Biochemist: What are we starting from, and how does it sit?

The target is a DUF5839 family protein from Liquorilactobacillus hordei, possibly just one domain: MYTSINTILAKHLANDKIYMWFIPKGIGRSRAKIGKIAYVATTHGTKTVKIVGVANVKHASKKFKNVFKILD

The starting design is a 90-residue minibinder: DEYESDEKMIAEALKFEGDYRADIKIEPGRVVLYVYPEGEDEPVLSFVVAYTTARERRNIVRFLLRLIRLALEEARKGKGIESVPKIFSQ

This is the structural model for those sequences.
């Protein structure tokens, strides 16, 4: 059973609510590891989130806003 | 053991779909969930989510159940983007 990922599950640093974002090809999906920080699109602009999970979700690009960058 | 009720809750939530099966593993520190179309080897959904406390684990299970149910309803309707993403999108 193989797992590829295209989506992060993450929290804003100030609260425990989990949200999801799509990881576009070409920004380094292999860097999307639990514990890493990401910059993501929101309705209020770019925000910093902490990755708590990863997922492969069909049609994620149509469902979620983008991850812009995954920090080391 | 302590994970049985969480795993049973996910199995019960997926039962009404009929066309899908779930393979869930709740391990120390993470929840791993795969959802397959019935009769298929390749999952349509896969999740790995970390937790540190039992409260977090239960919160993750509840989150995954809500997400899976909504995503599967969208998939059945052929309109997978209209209702689910807003709940889980910031």

Structural biologist: All structures and binding changes here are computed, not measured. The binder's third strand pairs with a target strand, its Ser46, Val48 and Ala50 making backbone hydrogen bonds to target Asn56, Val54 and Val52. Binder Phe47, with Phe63 and Leu67 from the second helix, covers a hydrophobic patch around target Leu9 and Met20. Each step mutates the template, meaning the best binder so far.

Biochemist: What does L67F do?

Structural biologist: Binder Leu67 rests against target Met20. The mutation is predicted to boost binding and enters the template. Phe67 keeps that contact and reaches target Val57, so the larger ring probably covers more of the patch.

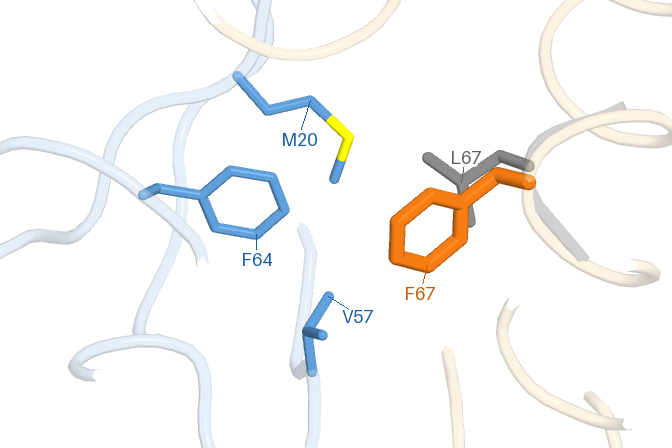
L67F beside target Met20, Val57 and Phe64, with the old side chain gray, the new one orange and target residues blue. Each close-up shows one of several predicted models, with close polar atoms joined by dashes; the description keeps to bonds found in a majority of the models.

Biochemist: And V49Y, N59R and I87V together?

Structural biologist: Binder Val49 lies against target Val52 and Gly53, helix residue Asn59 has no lasting contact, and loop residue Ile87 grazes target Tyr19. This variant comes out far behind in the prediction. Tyr49 adds target Leu9 and Arg59 brushes target Ile18, so the contacts don't explain the loss.

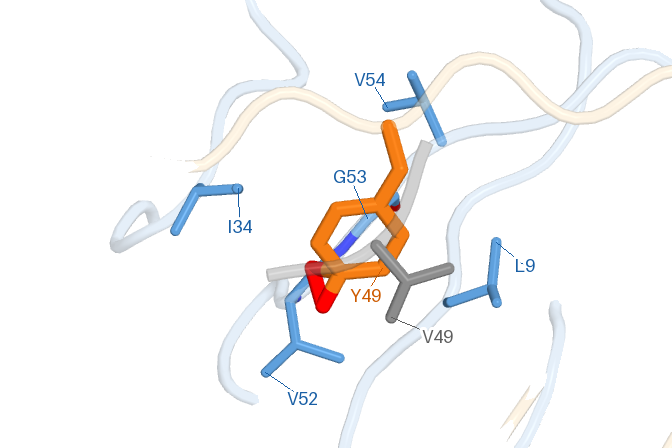
V49Y near target Leu9, Val52 and Gly53.

Biochemist: What about E56I, F67Y and I87N?

Structural biologist: Glu56, on the binder's second helix, grazes target Lys11; Phe67 meets target Met20 and Val57; Ile87 skims target Tyr19. The combination is predicted to bind more weakly. Of those contacts, only Met20 survives. Tyrosine's hydroxyl may suit the greasy patch poorly, but any of the three mutations could be responsible.

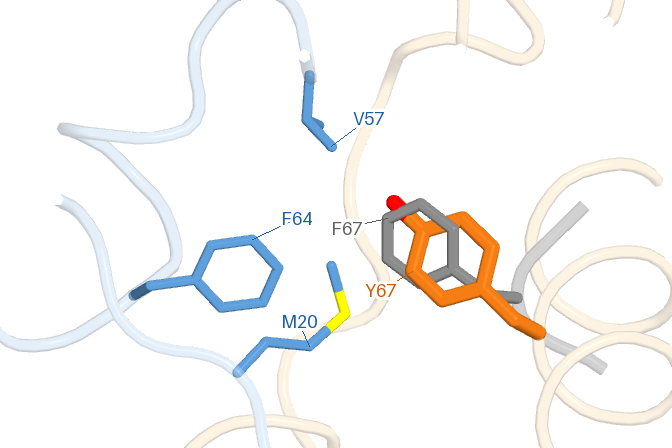
F67Y with target Met20, Val57 and Phe64.

Biochemist: How do E74A, V84P and I87V fare?

Structural biologist: The binder's helical Glu74 has no stable target partner. In its loop, Val84 touches target Lys63 and Phe64, and Ile87 grazes target Tyr19. The set comes out ahead in the prediction, and all three join the template. Pro84 keeps only Phe64, while Ala74 and Val87 make no lasting contact. Proline may stiffen the loop, though its contribution isn't isolated.

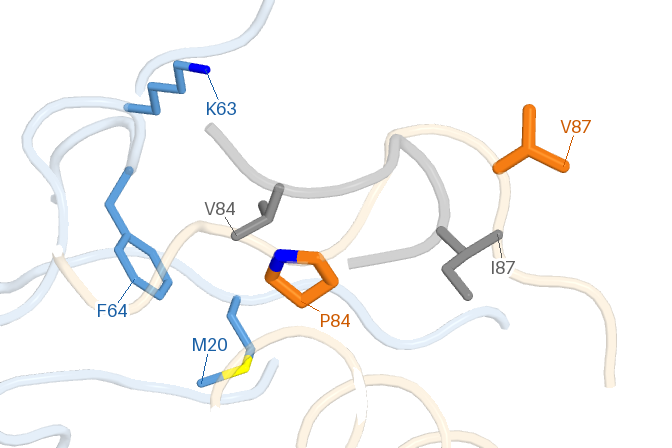
V84P and I87V with target Met20, Lys63 and Phe64.

Biochemist: What happens with E42V and A50L?

Structural biologist: Binder loop residue Glu42 brushes target Lys58, while Ala50 touches target Ile34 and pairs with target Val52. The mutations are predicted to diminish binding sharply. Val42 loses its contact and Leu50 keeps both. Losing a charge near the lysine or crowding the strand's end might be the cost.

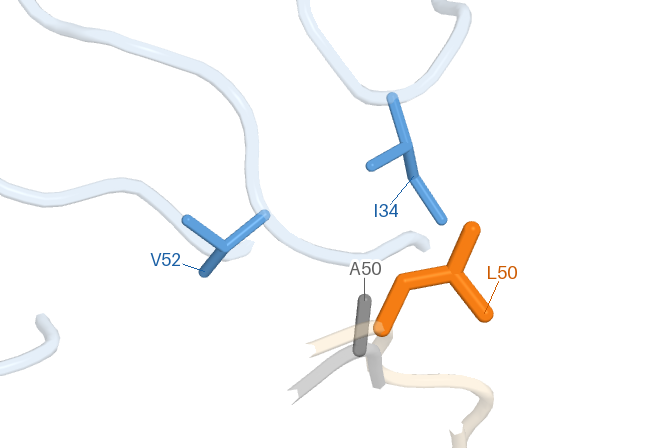
A50L beside target Ile34 and Val52.

Biochemist: And V49Y by itself?

Structural biologist: In this template, binder Val49 nestles against target Leu9, Val52 and Gly53. The mutant is predicted to bind much more weakly. Tyr49 meets target Lys11, Ile18 and Val52, and the binder slides, its Ser46 pairing with target Val54 instead of Asn56. The ring is probably too bulky for the original strand alignment.

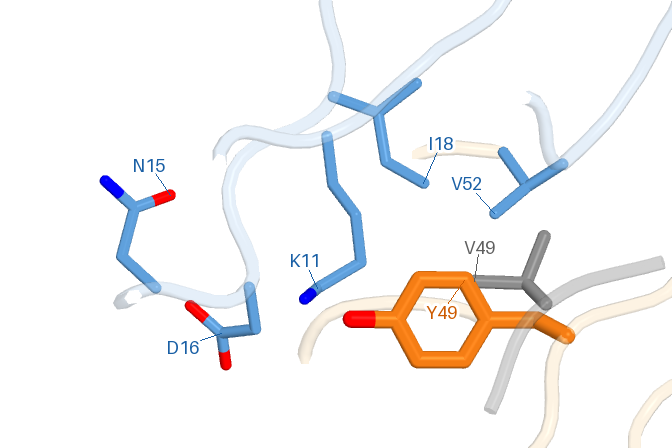
V49Y, with the binders superimposed, near target Lys11, Ile18 and Val52.

Biochemist: What do S83W and K86F do in the loop?

Structural biologist: Binder Ser83 just reaches target Lys63, and Lys86 has no regular partner. The pair comes out far behind in the prediction. Both new rings lean on Lys63, and Trp83 also meets target Val57. Those added contacts leave the decline unexplained.

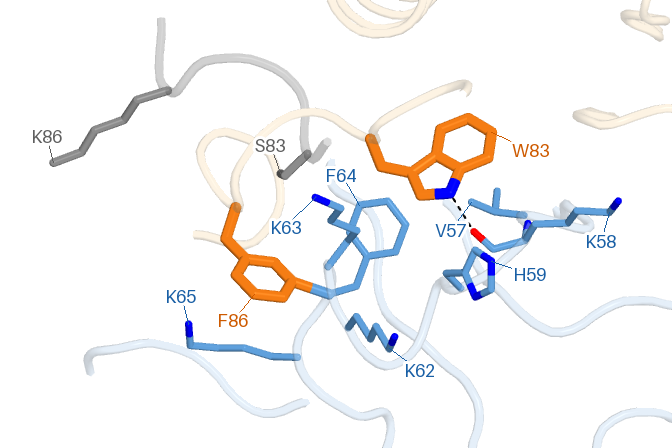
S83W and K86F, with the binders superimposed, near target Val57, Lys63 and Phe64.

Biochemist: How about E56Q?

Structural biologist: Binder Glu56 now forms a salt bridge with target Lys11. This mutation is predicted to diminish binding greatly. Gln56 holds no lasting contact, and binder Phe63 loses target Ile18. Glutamine is similar in size but neutral, which suggests that the charge is what counts.

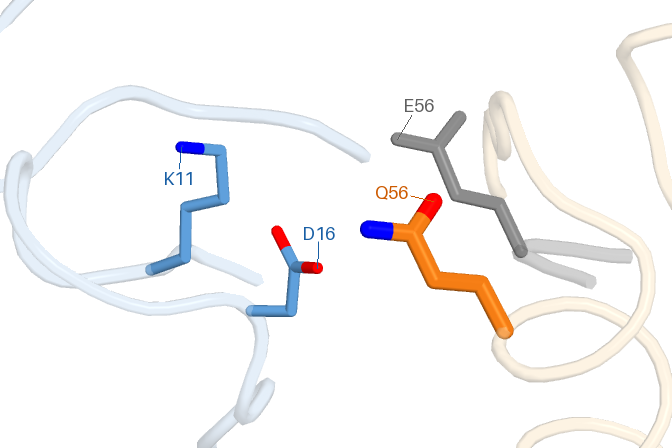
E56Q with target Lys11 and Asp16.

Biochemist: What follows from F63I and P84F?

Structural biologist: Binder Phe63 spans target Leu9, Ile18 and Met20, and Pro84 sits against target Phe64. The variant is predicted to bind far more weakly. Ile63 retains only Ile18, Phe84 has no stable contact, and the salt bridge to target Lys11 disappears. Poorer hydrophobic coverage at either position could contribute.

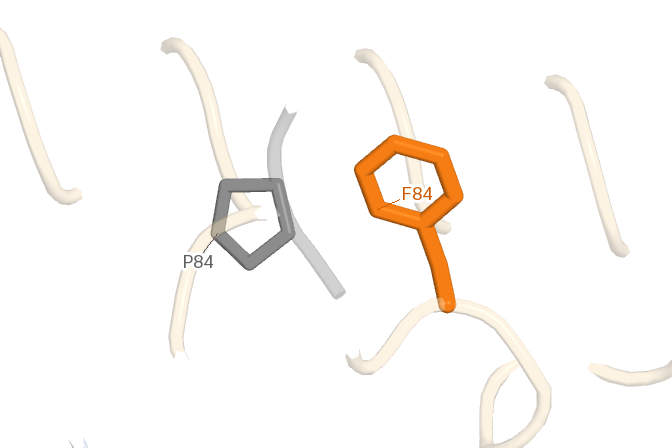
P84F, with the binders superimposed and no target residue near enough to draw.

Biochemist: And L64F, F67A and S83D?

Structural biologist: Binder Leu64 and Ser83 lightly touch target Leu9 and Lys63, respectively, while Phe67 covers target Met20, Val57 and Phe64. In the prediction this step falls far behind, with no reliable placement of the binder. Removing the ring at 67 plausibly leaves a hole, although the other mutations may matter too.

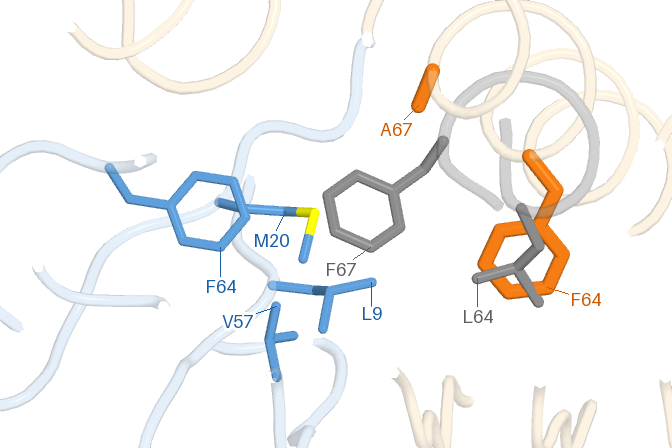
F67A and L64F with target Leu9, Met20, Val57 and Phe64.

Biochemist: Where do S46G, V49P and G80P lead?

Structural biologist: Binder Ser46 pairs with target Asn56, Val49 touches target Leu9, Val52 and Gly53, and loop residue Gly80 has no consistent contact. Binding is predicted to diminish steeply, and the bound arrangement is uncertain. Glycine is flexible and proline lacks a backbone NH, so both could undermine the pairing strand.

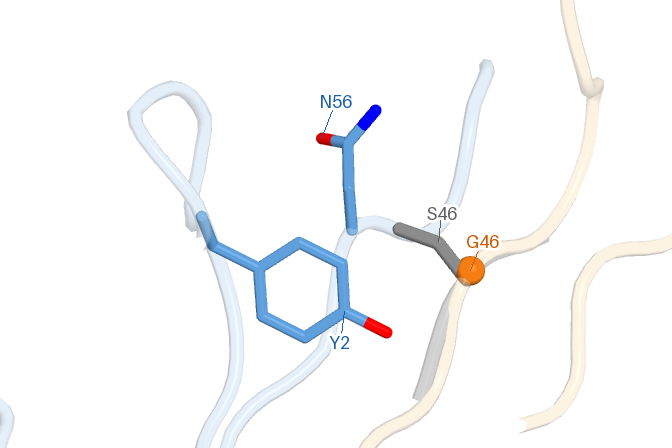
S46G, overlaid on the template, near target Tyr2 and Asn56.

Biochemist: What of L45Q, A50P and S83E?

Structural biologist: Binder Leu45 rests on target Val57, Ala50 meets target Ile34 and Val52, and Ser83 grazes target Lys63. This set comes out far behind in the prediction, without a trustworthy pose. Proline cannot donate a backbone hydrogen bond to Val52, and glutamine makes a hydrophobic contact polar; either might explain it.

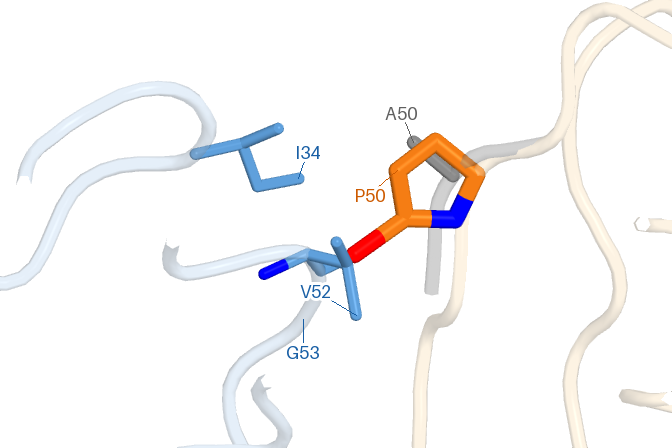
A50P beside target Ile34, Val52 and Gly53.

Biochemist: How does V48E with F67L compare?

Structural biologist: Binder Val48 touches target Tyr2 and pairs with target Val54; Phe67 covers target Met20, Val57 and Phe64. The variant is predicted to bind much more weakly. Glu48 keeps the backbone bond but trades Tyr2 for target Ile34, and Leu67 loses steady contact. That fits a preference for phenylalanine at 67, though glutamate may also weaken the strand.

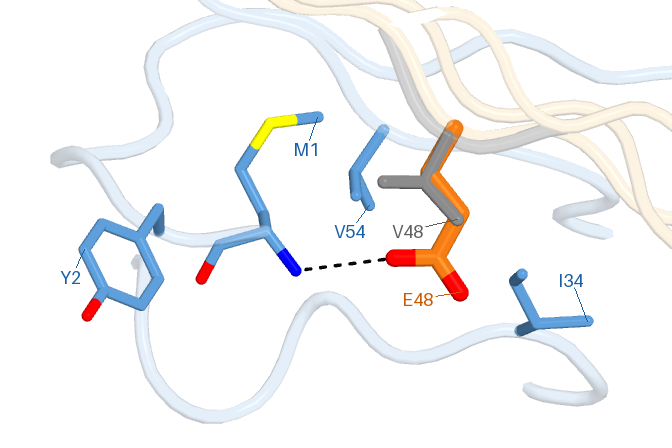
V48E among target Tyr2, Ile34 and Val54.

Biochemist: And E42D with F47Y?

Structural biologist: Binder Glu42 skims target Lys58, while Phe47 sits among target Leu9, Met20 and Ala55. The prediction puts this pair far behind and cannot place the binder confidently. Burying a hydroxyl among nonpolar side chains may be costly, but F47Y isn't tested alone.

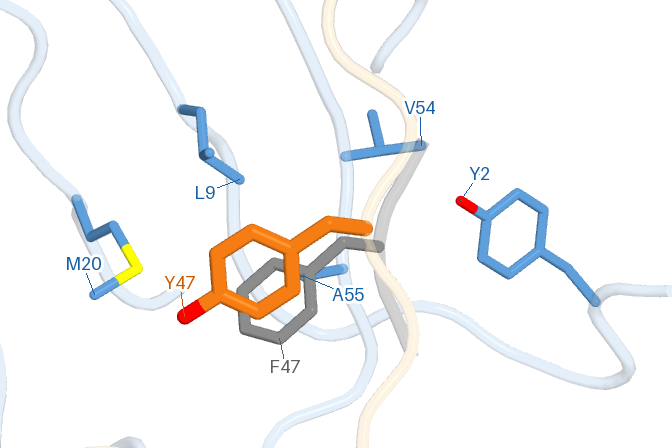
F47Y with target Leu9, Met20 and Ala55.

Biochemist: What if F47Y comes with I81T and F88E?

Structural biologist: Binder Phe47 occupies that same patch. In the binder's loop, Ile81 touches target Val57 and bonds to the backbone of target Ser61, while Phe88 lacks a steady partner. These mutations are predicted to diminish binding severely, again leaving no dependable pose. Tyr47 is the shared suspect, though threonine also offers Val57 less hydrophobic surface.

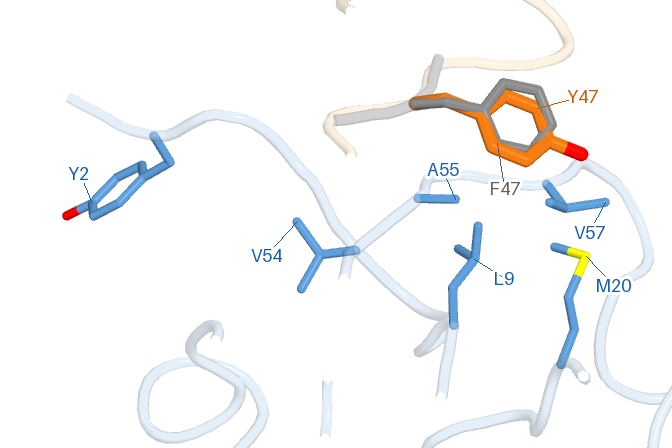
F47Y near target Leu9, Met20, Ala55 and Val57.

Biochemist: What about V44I and G80E?

Structural biologist: Binder Val44 lies against target Lys58 and pairs with its backbone; Gly80 has no lasting contact. The variant is predicted to bind more tightly and becomes the template. Ile44 preserves both interactions, and Glu80 gains target Ser61. The extra loop contact may help, as may the larger strand residue.

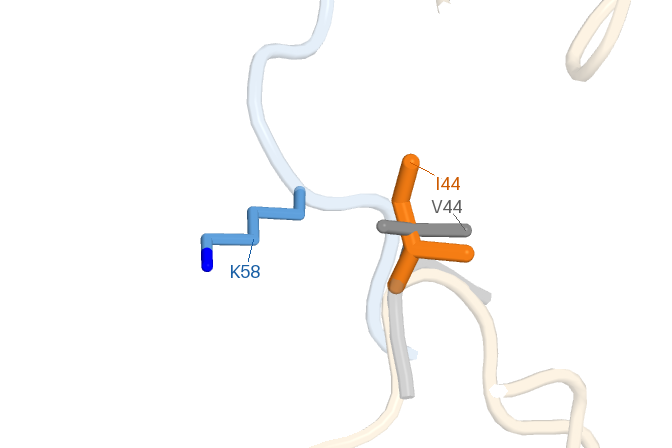
V44I beside target Lys58.

Biochemist: How do S46T, V48E and V49Y turn out?

Structural biologist: Binder Ser46 and Val48 pair with target Asn56 and Val54, and Val49 touches target Val52 and Gly53. The trio comes out behind in the prediction. The binder sits differently: Thr46 pairs with target Val54 and Glu48 with target Val52, a two-residue slip. Tyr49 meets target Lys11, Ile18 and Val52, as it does alone, so it probably drives the shift.

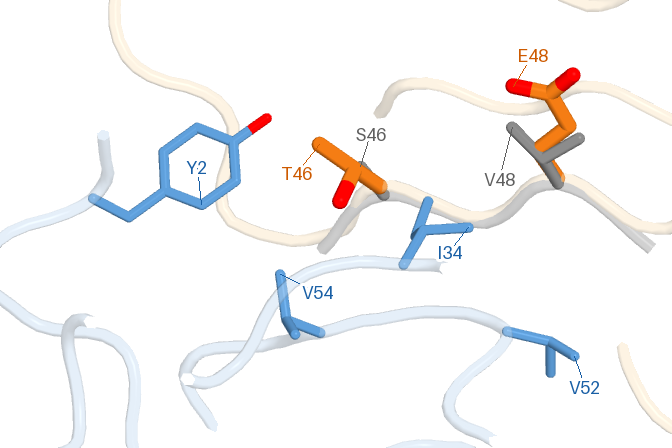
S46T and V48E, with the binders superimposed, near target Ile34, Val52 and Val54.

Biochemist: And just S46T and V49Y?

Structural biologist: Binder Ser46 again starts opposite target Asn56, and Val49 against target Val52 and Gly53. This pair is predicted to bind far more weakly than the template. No reliable arrangement emerges, consistent with tyrosine crowding the strand pairing.

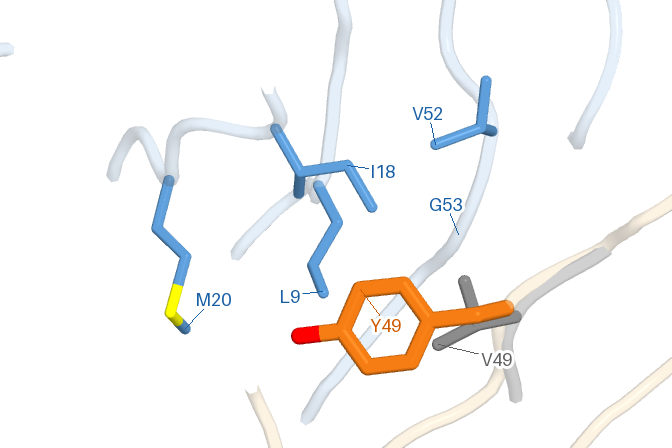
V49Y, overlaid on the template, near target Leu9, Ile18, Val52 and Gly53.

Biochemist: What does V49Y do with N59R?

Structural biologist: Binder Val49 has those same neighbours, and Asn59 has no regular target partner. The variant lands far behind in the prediction, its placement uncertain. Bulk at 49 is again the likeliest cause.

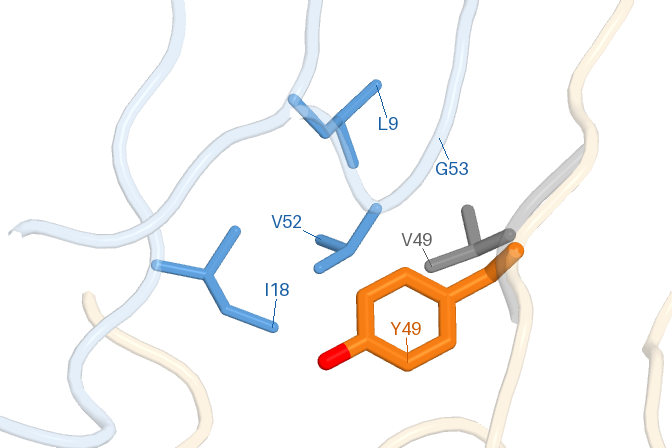
V49Y with target Leu9, Ile18, Val52 and Gly53.

Biochemist: Where does that leave the template?

Structural biologist: The best design carries V44I, L67F, E74A, G80E, V84P and I87V. It comes out far ahead of the start in the prediction, with a confidently modelled interface.

Its sequence is: DEYESDEKMIAEALKFEGDYRADIKIEPGRVVLYVYPEGEDEPILSFVVAYTTARERRNIVRFLLRFIRLALEAARKGKEIESPPKVFSQ

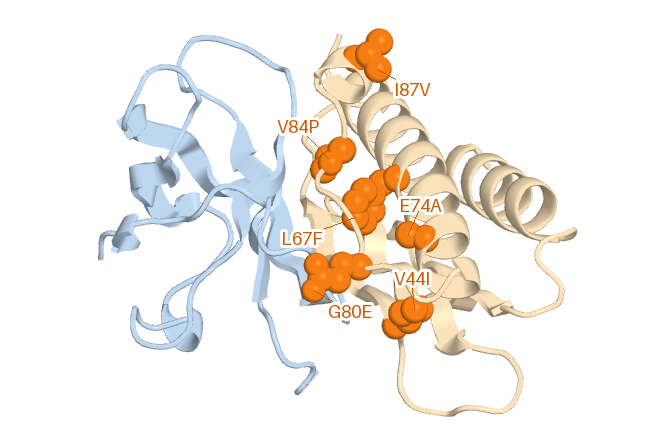
The final complex, with the target pale blue, the binder pale orange and side chains that differ from the start as orange spheres.

Biochemist: So what does this target want from a binder?

Structural biologist: The predictions favor a strand whose positions 44, 46, 48 and 50 pair with the backbone of target Lys58, Asn56, Val54 and Val52, with a compact valine at binder position 49. They favor phenylalanines at binder positions 47, 63 and 67 over the hydrophobic face formed by target Leu9, Ile18, Met20, Ala55, Val57 and Phe64, and a negative charge at binder position 56 facing target Lys11. The binder's loop, including Glu80, Ile81 and Pro84, extends the interface to target Ser61 and Phe64.

The evidence is clearest for binder Val49, Glu56 and Phe67, where single mutations isolate the effect: the predictions argue against tyrosine at 49, a neutral residue at 56 and a smaller side chain at 67. More tentatively, they disfavor proline or glycine in the pairing strand, hydroxyls on the rings at 47 and 67, and bulky aromatics at 83 and 86, even when those add contacts.